The starting design was a nanobody that sat against the helices of a spore coat protein from Alicyclobacillaceae, using both its CDR loops and its framework.

Target sequence: MQSHMQQLSHKELGYMADSLTNESILIKECLTLAQQTQIPAVHQLGTELAERHMQHYTHLISVLEQHQQMAPTQPQ

Starting nanobody sequence: QVQLQESGGGLVQAGGSLRLSCAASGSISSFGVMGWYRQAPGKLRELVAAIFSNGNTIYADSVKGRFTISRDNAKNTVYLQMNSLKAEDTAVYYCNAQRYSGGRHYSYWGQGTQVTVSS

Co-folded model of the target and the binder:
Amino acid sequence: MQSHMQQLSHKELGYMADSLTNESILIKECLTLAQQTQIPAVHQLGTELAERHMQHYTHLISVLEQHQQMAPTQPQ
Amino acid sequence: QVQLQESGGGLVQAGGSLRLSCAASGSISSFGVMGWYRQAPGKLRELVAAIFSNGNTIYADSVKGRFTISRDNAKNTVYLQMNSLKAEDTAVYYCNAQRYSGGRHYSYWGQGTQVTVSS
Repeated sequence: MQSHMQQLSHKELGYMADSLTNESILIKECLTLAQQTQIPAVHQLGTELAERHMQHYTHLISVLEQHQQMAPTQPQ
Repeated sequence: QVQLQESGGGLVQAGGSLRLSCAASGSISSFGVMGWYRQAPGKLRELVAAIFSNGNTIYADSVKGRFTISRDNAKNTVYLQMNSLKAEDTAVYYCNAQRYSGGRHYSYWGQGTQVTVSS
């Protein structure tokens, strides 16, 4: 028997949308770090951080899909 | 288990255009993000562009305004339109897809397609 997921409240949807926006900003900032550095260790760190934030973004989307909701189509 | 196959690479003159395709062997609707990475000889791999299942996109600063990522769920394919190509864009381009399911992150890679931009 498949359990049913409770729908997210309006407030929770708002927090989730804000979180997606913040993760997308962090991905971009980490990519900039990786691209602008001449230090291989900092390049690796920037790349790993960008990938970590992409994982967070994907996790947030998964939660929204499990609760039959989608994040807003245009993040801030 | 999903397989990703890149195509559309090749030799092109600077200022030209190419469109890369990444075809998935199964539905791409389950992936929270798909994207393109590139690696030039002697350099570290870098993320070029990504598109999330909600339609949001990100681009490396070096390709903004020149490259466009898009997805076609009906064809299970992600595209990278590359315009105004420069010598610096020469690299092997890799498709990547990621999903979060069952409390785990899954990541899948294609084998790569060569893009060579001559001056």

Residues are numbered sequentially along each chain, not by an antibody scheme. In CDR2, Phe52 lay against the target's Ile27, Tyr57 and Ile61, while Asn54 and Asn56 hydrogen-bonded to that tyrosine. The binder's Val33 and Leu47 covered target Met54, and framework Arg45 formed a salt bridge with target Glu51. CDR3 rested near target Gln55 and His59.

All structures and outcomes here were computed, and nothing was measured in a laboratory. Each mutant was built from and compared with the reference, the best design up to that point.

Val33Pro in CDR1, together with Tyr100Phe in CDR3, was expected to hurt binding severely. Val33 had touched target Met54, and Tyr100 had lain against target Thr58, His59 and Ser62. The mutant could not be placed reliably, and the pair alone could not show which mutation was responsible.

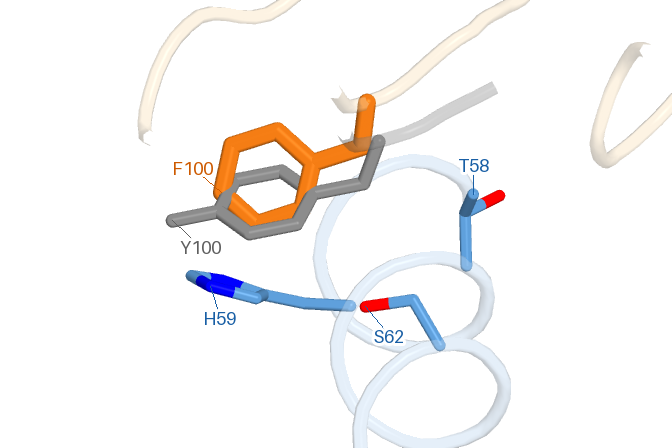
Tyr100Phe beside target Thr58, His59 and Ser62, with the old side chain gray, the new one orange and the target's residues blue. These views use one predicted model apiece and draw its polar contacts as dashes; the discussion ignores those that don't recur across predictions.

Tyr100Phe by itself was also expected to hurt badly, and again the binding position was uncertain. Phenylalanine keeps the ring but lacks the hydroxyl, so this polar patch of the target may favor a ring that can donate a hydrogen bond.

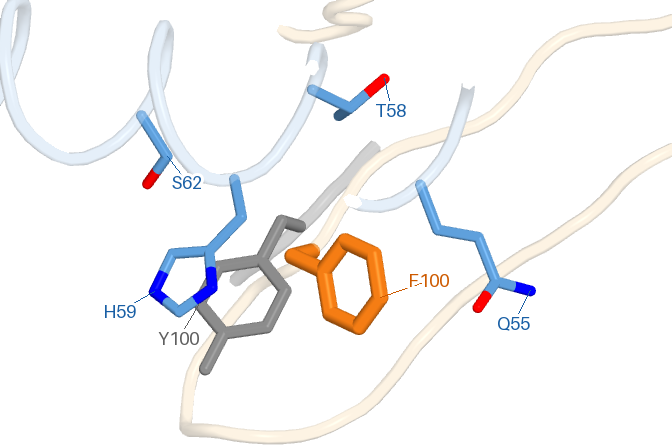
Tyr100Phe laid onto the earlier design's pose, near target Gln55, Thr58, His59 and Ser62.

A large loss was predicted for Asn56Arg in CDR2. The asparagine had hydrogen-bonded to target Tyr57, whereas the mutant had no dependable placement. A long, charged side chain may fit poorly where a compact polar one had sat.

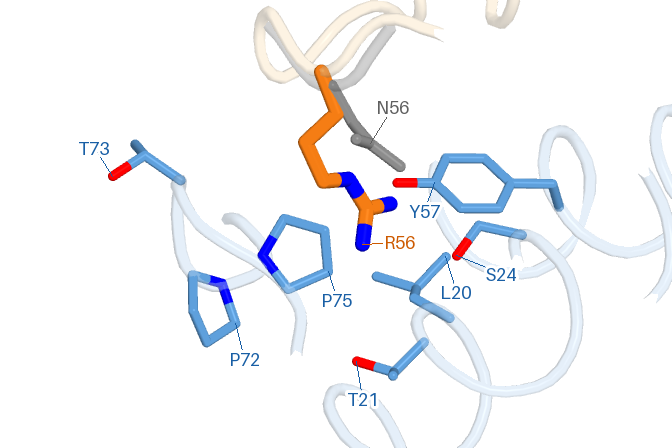
Asn56Arg laid onto the earlier design's pose, near target Leu20, Thr21, Ser24 and Tyr57.

Asn54Asp, also in CDR2, was expected to help. Aspartate kept the hydrogen bond to target Tyr57 and nestled against that residue, while the binder's Asn56 gained a bond to target Ser24. A carboxylate is a good acceptor for a tyrosine hydroxyl, which may have steadied the loop. This mutant became the reference.

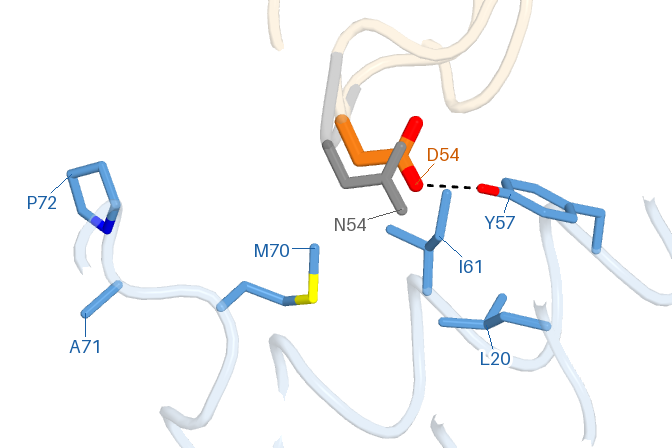
Asn54Asp with target Leu20, Tyr57, Ile61 and Pro72.

Asn56His was expected to help further and was carried forward too. Histidine preserved the bond to target Ser24 and added close contact with both Ser24 and Tyr57, probably because its ring offers a flat surface as well as polar atoms. The binder's Asp54 reached target Ile61 and its Ser62 bonded to target Gln35, although Tyr100 lost touch with the target's Ser62.

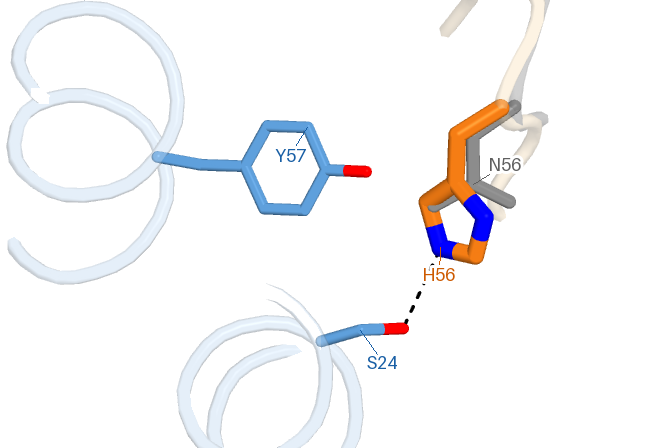
Asn56His beside target Ser24 and Tyr57.

Ser53Arg in CDR2 was expected to hurt greatly. Serine had only grazed target Ile61 and Glu65, whereas arginine pressed against the first and formed a salt bridge with the second. However, the binder's Phe52 drew away from target Met54, and Asp54 lost its packing against target Tyr57 and Ile61. The new bridge apparently came at the expense of the loop's fit.

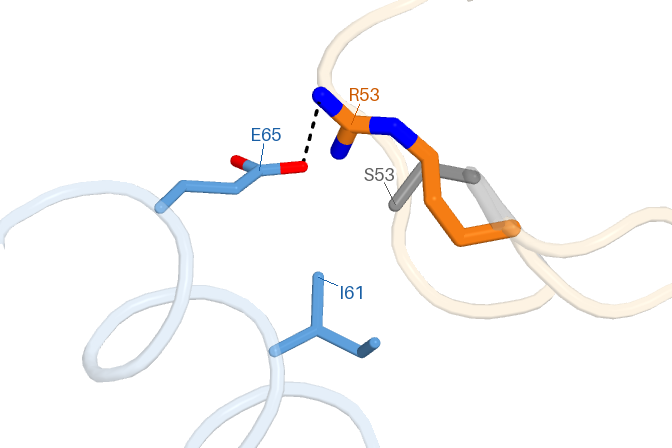
Ser53Arg beside target Ile61 and Glu65.

Gly32Ala in CDR1 likewise brought a steep predicted decline. Glycine had scarcely reached target Thr58, while alanine met both Thr58 and Ile61, and CDR3 gained hydrogen bonds. In the framework, though, Tyr37 lost its bond to target Glu51 and Arg45 its backbone bond to target His43. Even a methyl group may have been enough to tilt the nanobody.

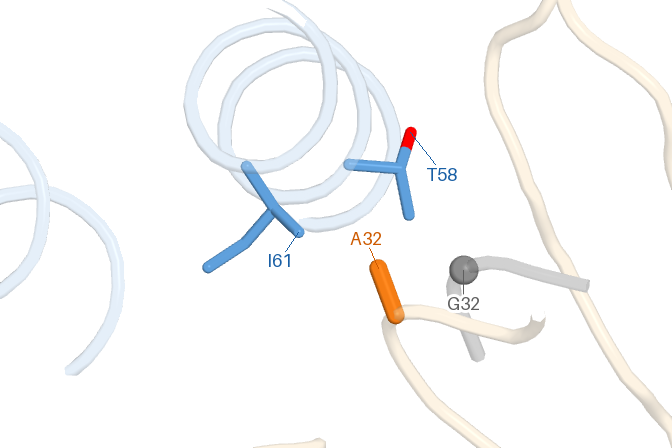
Gly32Ala beside target Thr58 and Ile61.

The CDR2 pair Ala50Trp and Asp54Tyr was expected to hurt heavily. Ala50 had been just within reach of target Met54, and Asp54 had engaged target Tyr57 and Ile61. No trustworthy complex emerged, and either large ring could have crowded the interface.

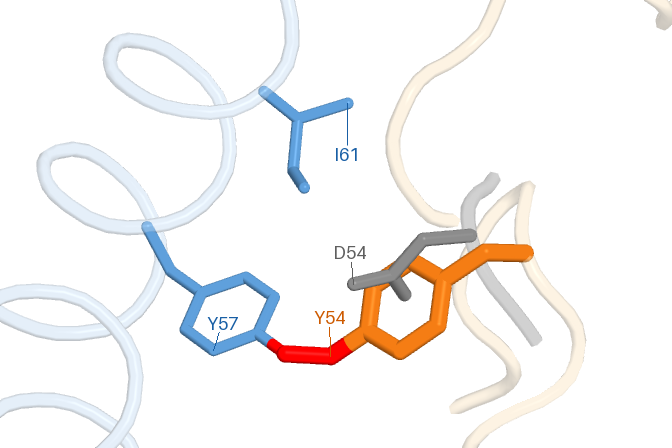
Asp54Tyr beside target Tyr57 and Ile61.

Gly32Thr with His56Ser also fared far worse in the prediction, leaving the binder's position unresolved. It added bulk near target Thr58 and removed the ring that had met target Ser24 and Tyr57. Both were plausible causes, but their effects could not be separated.

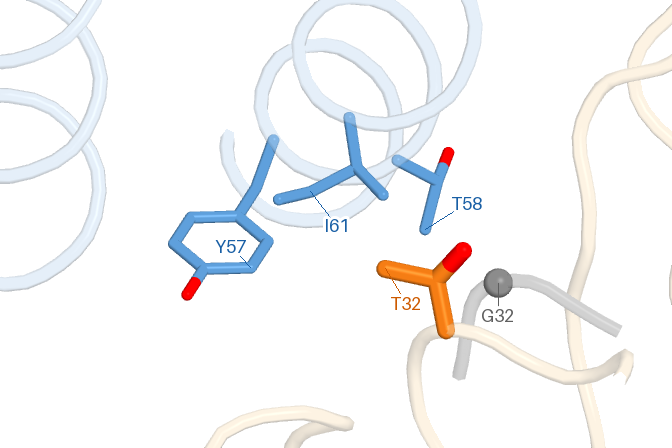
Gly32Thr near target Tyr57, Thr58 and Ile61.

Tyr100Trp was expected to make little difference, so tyrosine stayed. In this reference, Tyr100 hydrogen-bonded to target His59. Tryptophan lay across target Gln55, Thr58 and His59, bonding to Thr58 and the Gln55 backbone, but framework Tyr37 and Leu44 lost contact with target Glu51 and Pro40, respectively. Unlike phenylalanine, tryptophan has a hydrogen-bond donor, which may explain why it was tolerated.

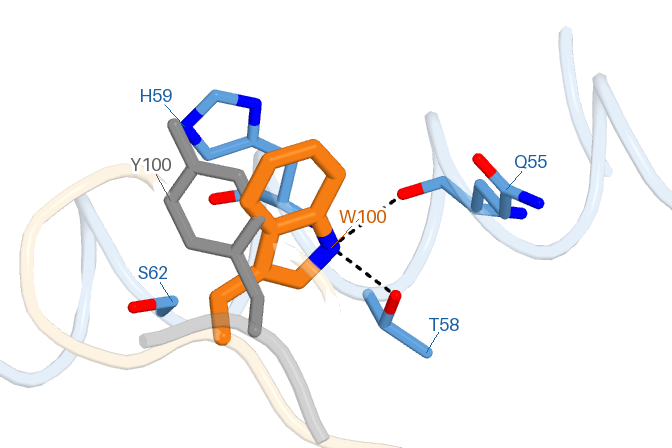
Tyr100Trp with target Gln55, Thr58, His59 and Ser62.

His105Thr in CDR3 was predicted neither to help nor to hurt, and was not kept. Threonine touched target Gln55 as histidine had, suggesting that no ring was needed there. The bond from the binder's Ser62 to target Gln35 disappeared without evident cost.

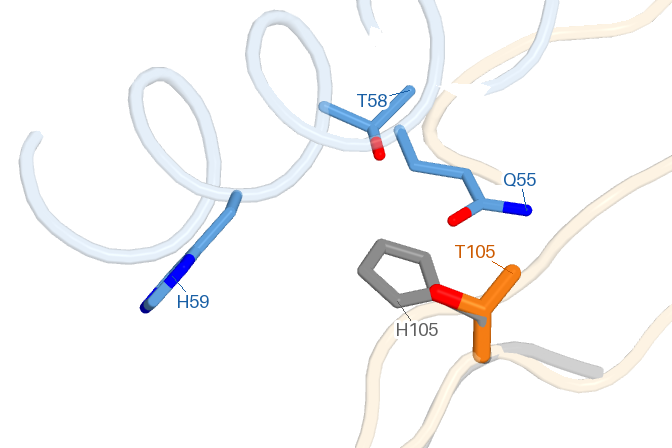
His105Thr near target Gln55, Thr58 and His59.

Ala50Phe in CDR2, combined with Gln98Leu in CDR3, was expected to help. Phenylalanine settled against target Met54, which alanine had only brushed. Gln98 had skimmed target Gln55, and leucine made similarly faint contact with Met54, Gln55 and Thr58. Better nonpolar coverage of the methionine was a plausible reason, though neither mutation was tested alone. The binder's Ser62 again lost its bond to target Gln35. Both mutations entered the reference.

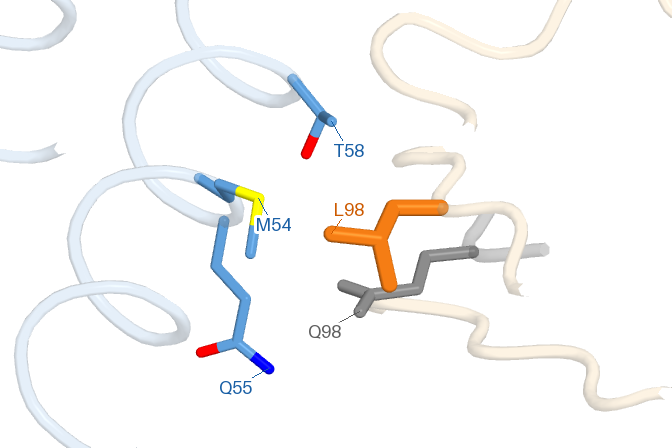
Gln98Leu near target Met54, Gln55 and Thr58.

Gly102Asp left predicted binding essentially unchanged and was set aside. Neither residue at this CDR3 position made lasting contact with the target, so the charge probably faced solvent.

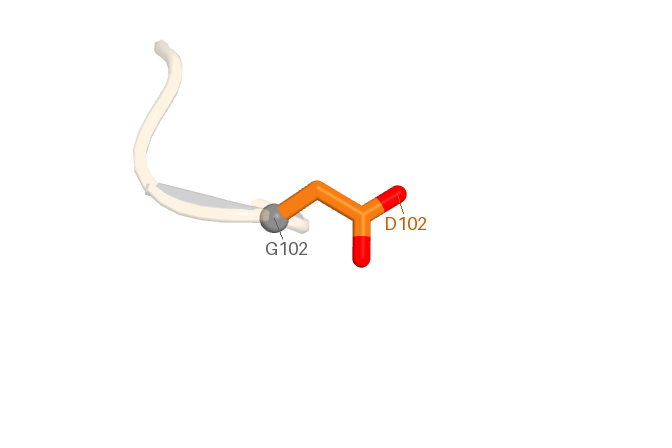
Gly102Asp, with no target residue close enough to be drawn.

Ser53Arg together with Gly102Asp was expected to hurt sharply. Arginine again contacted target Ile61 and paired with Glu65, but this time the binder's His56 lost its bond to target Ser24. Asp102 remained clear of the target and had been neutral alone, which pointed to the arginine.

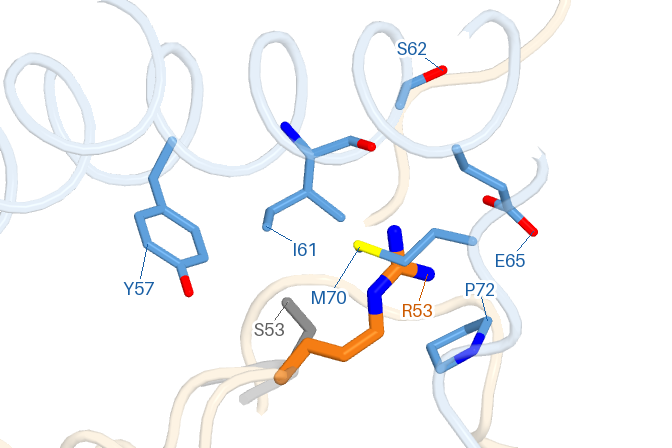
Ser53Arg with target Tyr57, Ile61, Ser62 and Glu65.

Phe50Ala with Ser107Asp was expected to hurt a great deal, and the mutant could not be positioned with confidence. The reversion removed the ring from target Met54, while Ser107 in CDR3 had made no persistent contact. This was consistent with Phe50 mattering, although an effect of the added charge could not be excluded.

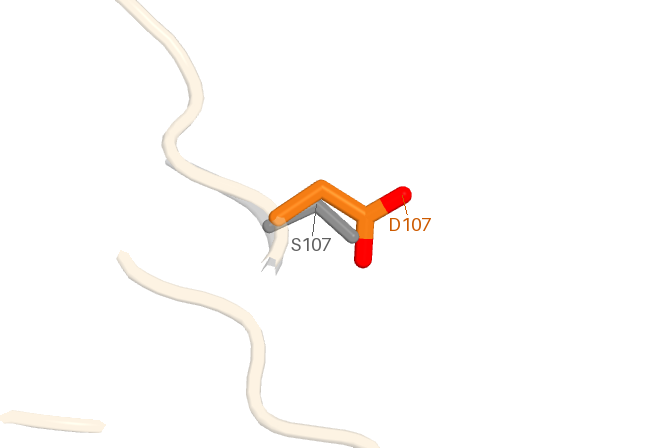
Ser107Asp laid onto the earlier design's pose, with no target residue close enough to be drawn.

Gly32Met plus His105Asp produced a large predicted loss. Methionine extended over target Thr58, Ile61 and Ser62, and aspartate exchanged histidine's contact with target Gln55 for a hydrogen bond to His59. These contacts did not explain the result. Bulk at binder position 32 was again suspect, but the aspartate may have contributed.

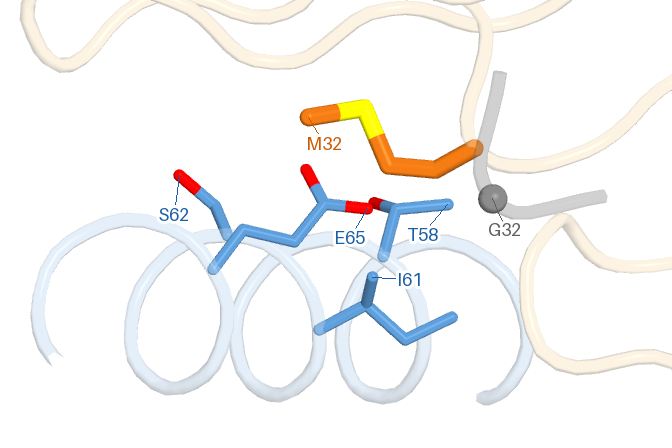
Gly32Met with target Thr58, Ile61, Ser62 and Glu65.

Tyr59Leu in CDR2 with His105Val was expected to leave binding about the same, and the reference stood. Leucine, like tyrosine, made only glancing contact with target Leu31, while valine spread from target Gln55 to Thr58 and His59. The binder's Leu98 replaced Val33 against target Thr58, and its Lys64 came near the like-charged target Lys28. Gains and losses may have cancelled.

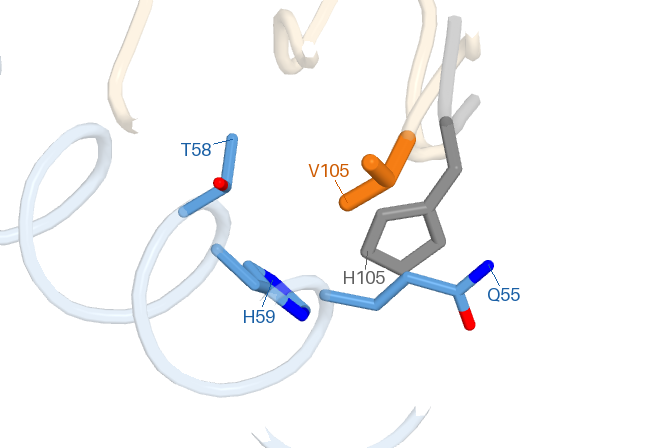
His105Val beside target Gln55, Thr58 and His59.

The best design overall carried Ala50Phe, Asn54Asp, Asn56His and Gln98Leu. It was predicted to bind far better than the start, although its modelled interface was only moderately certain.

Final nanobody sequence: QVQLQESGGGLVQAGGSLRLSCAASGSISSFGVMGWYRQAPGKLRELVAFIFSDGHTIYADSVKGRFTISRDNAKNTVYLQMNSLKAEDTAVYYCNALRYSGGRHYSYWGQGTQVTVSS

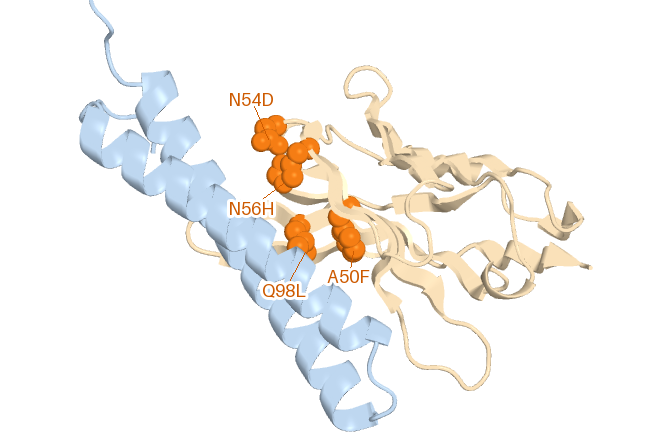
The whole final complex, with the target pale blue, the binder pale orange and the side chains that differ from the start as orange spheres.

For this target, the predictions favored compact polar residues around its Tyr57 and Ser24: aspartate at binder position 54 and histidine at 56. They favored nonpolar cover for target Met54, supplied by Val33, Leu47 and Phe50, the last supported only by paired mutations. Near target His59, binder position 100 did best with an aromatic hydrogen-bond donor, tyrosine or tryptophan, whereas positions 102 and 105 tolerated some change. The framework bonds from Tyr37 and Arg45 to target Glu51 and His43 appeared worth preserving.

The predictions disfavored arginine at binder positions 53 and 56, phenylalanine at 100, and every tested replacement of Gly32, though only alanine was tried there alone. A new contact, even a salt bridge, was no assurance of predicted improvement when existing contacts were disturbed.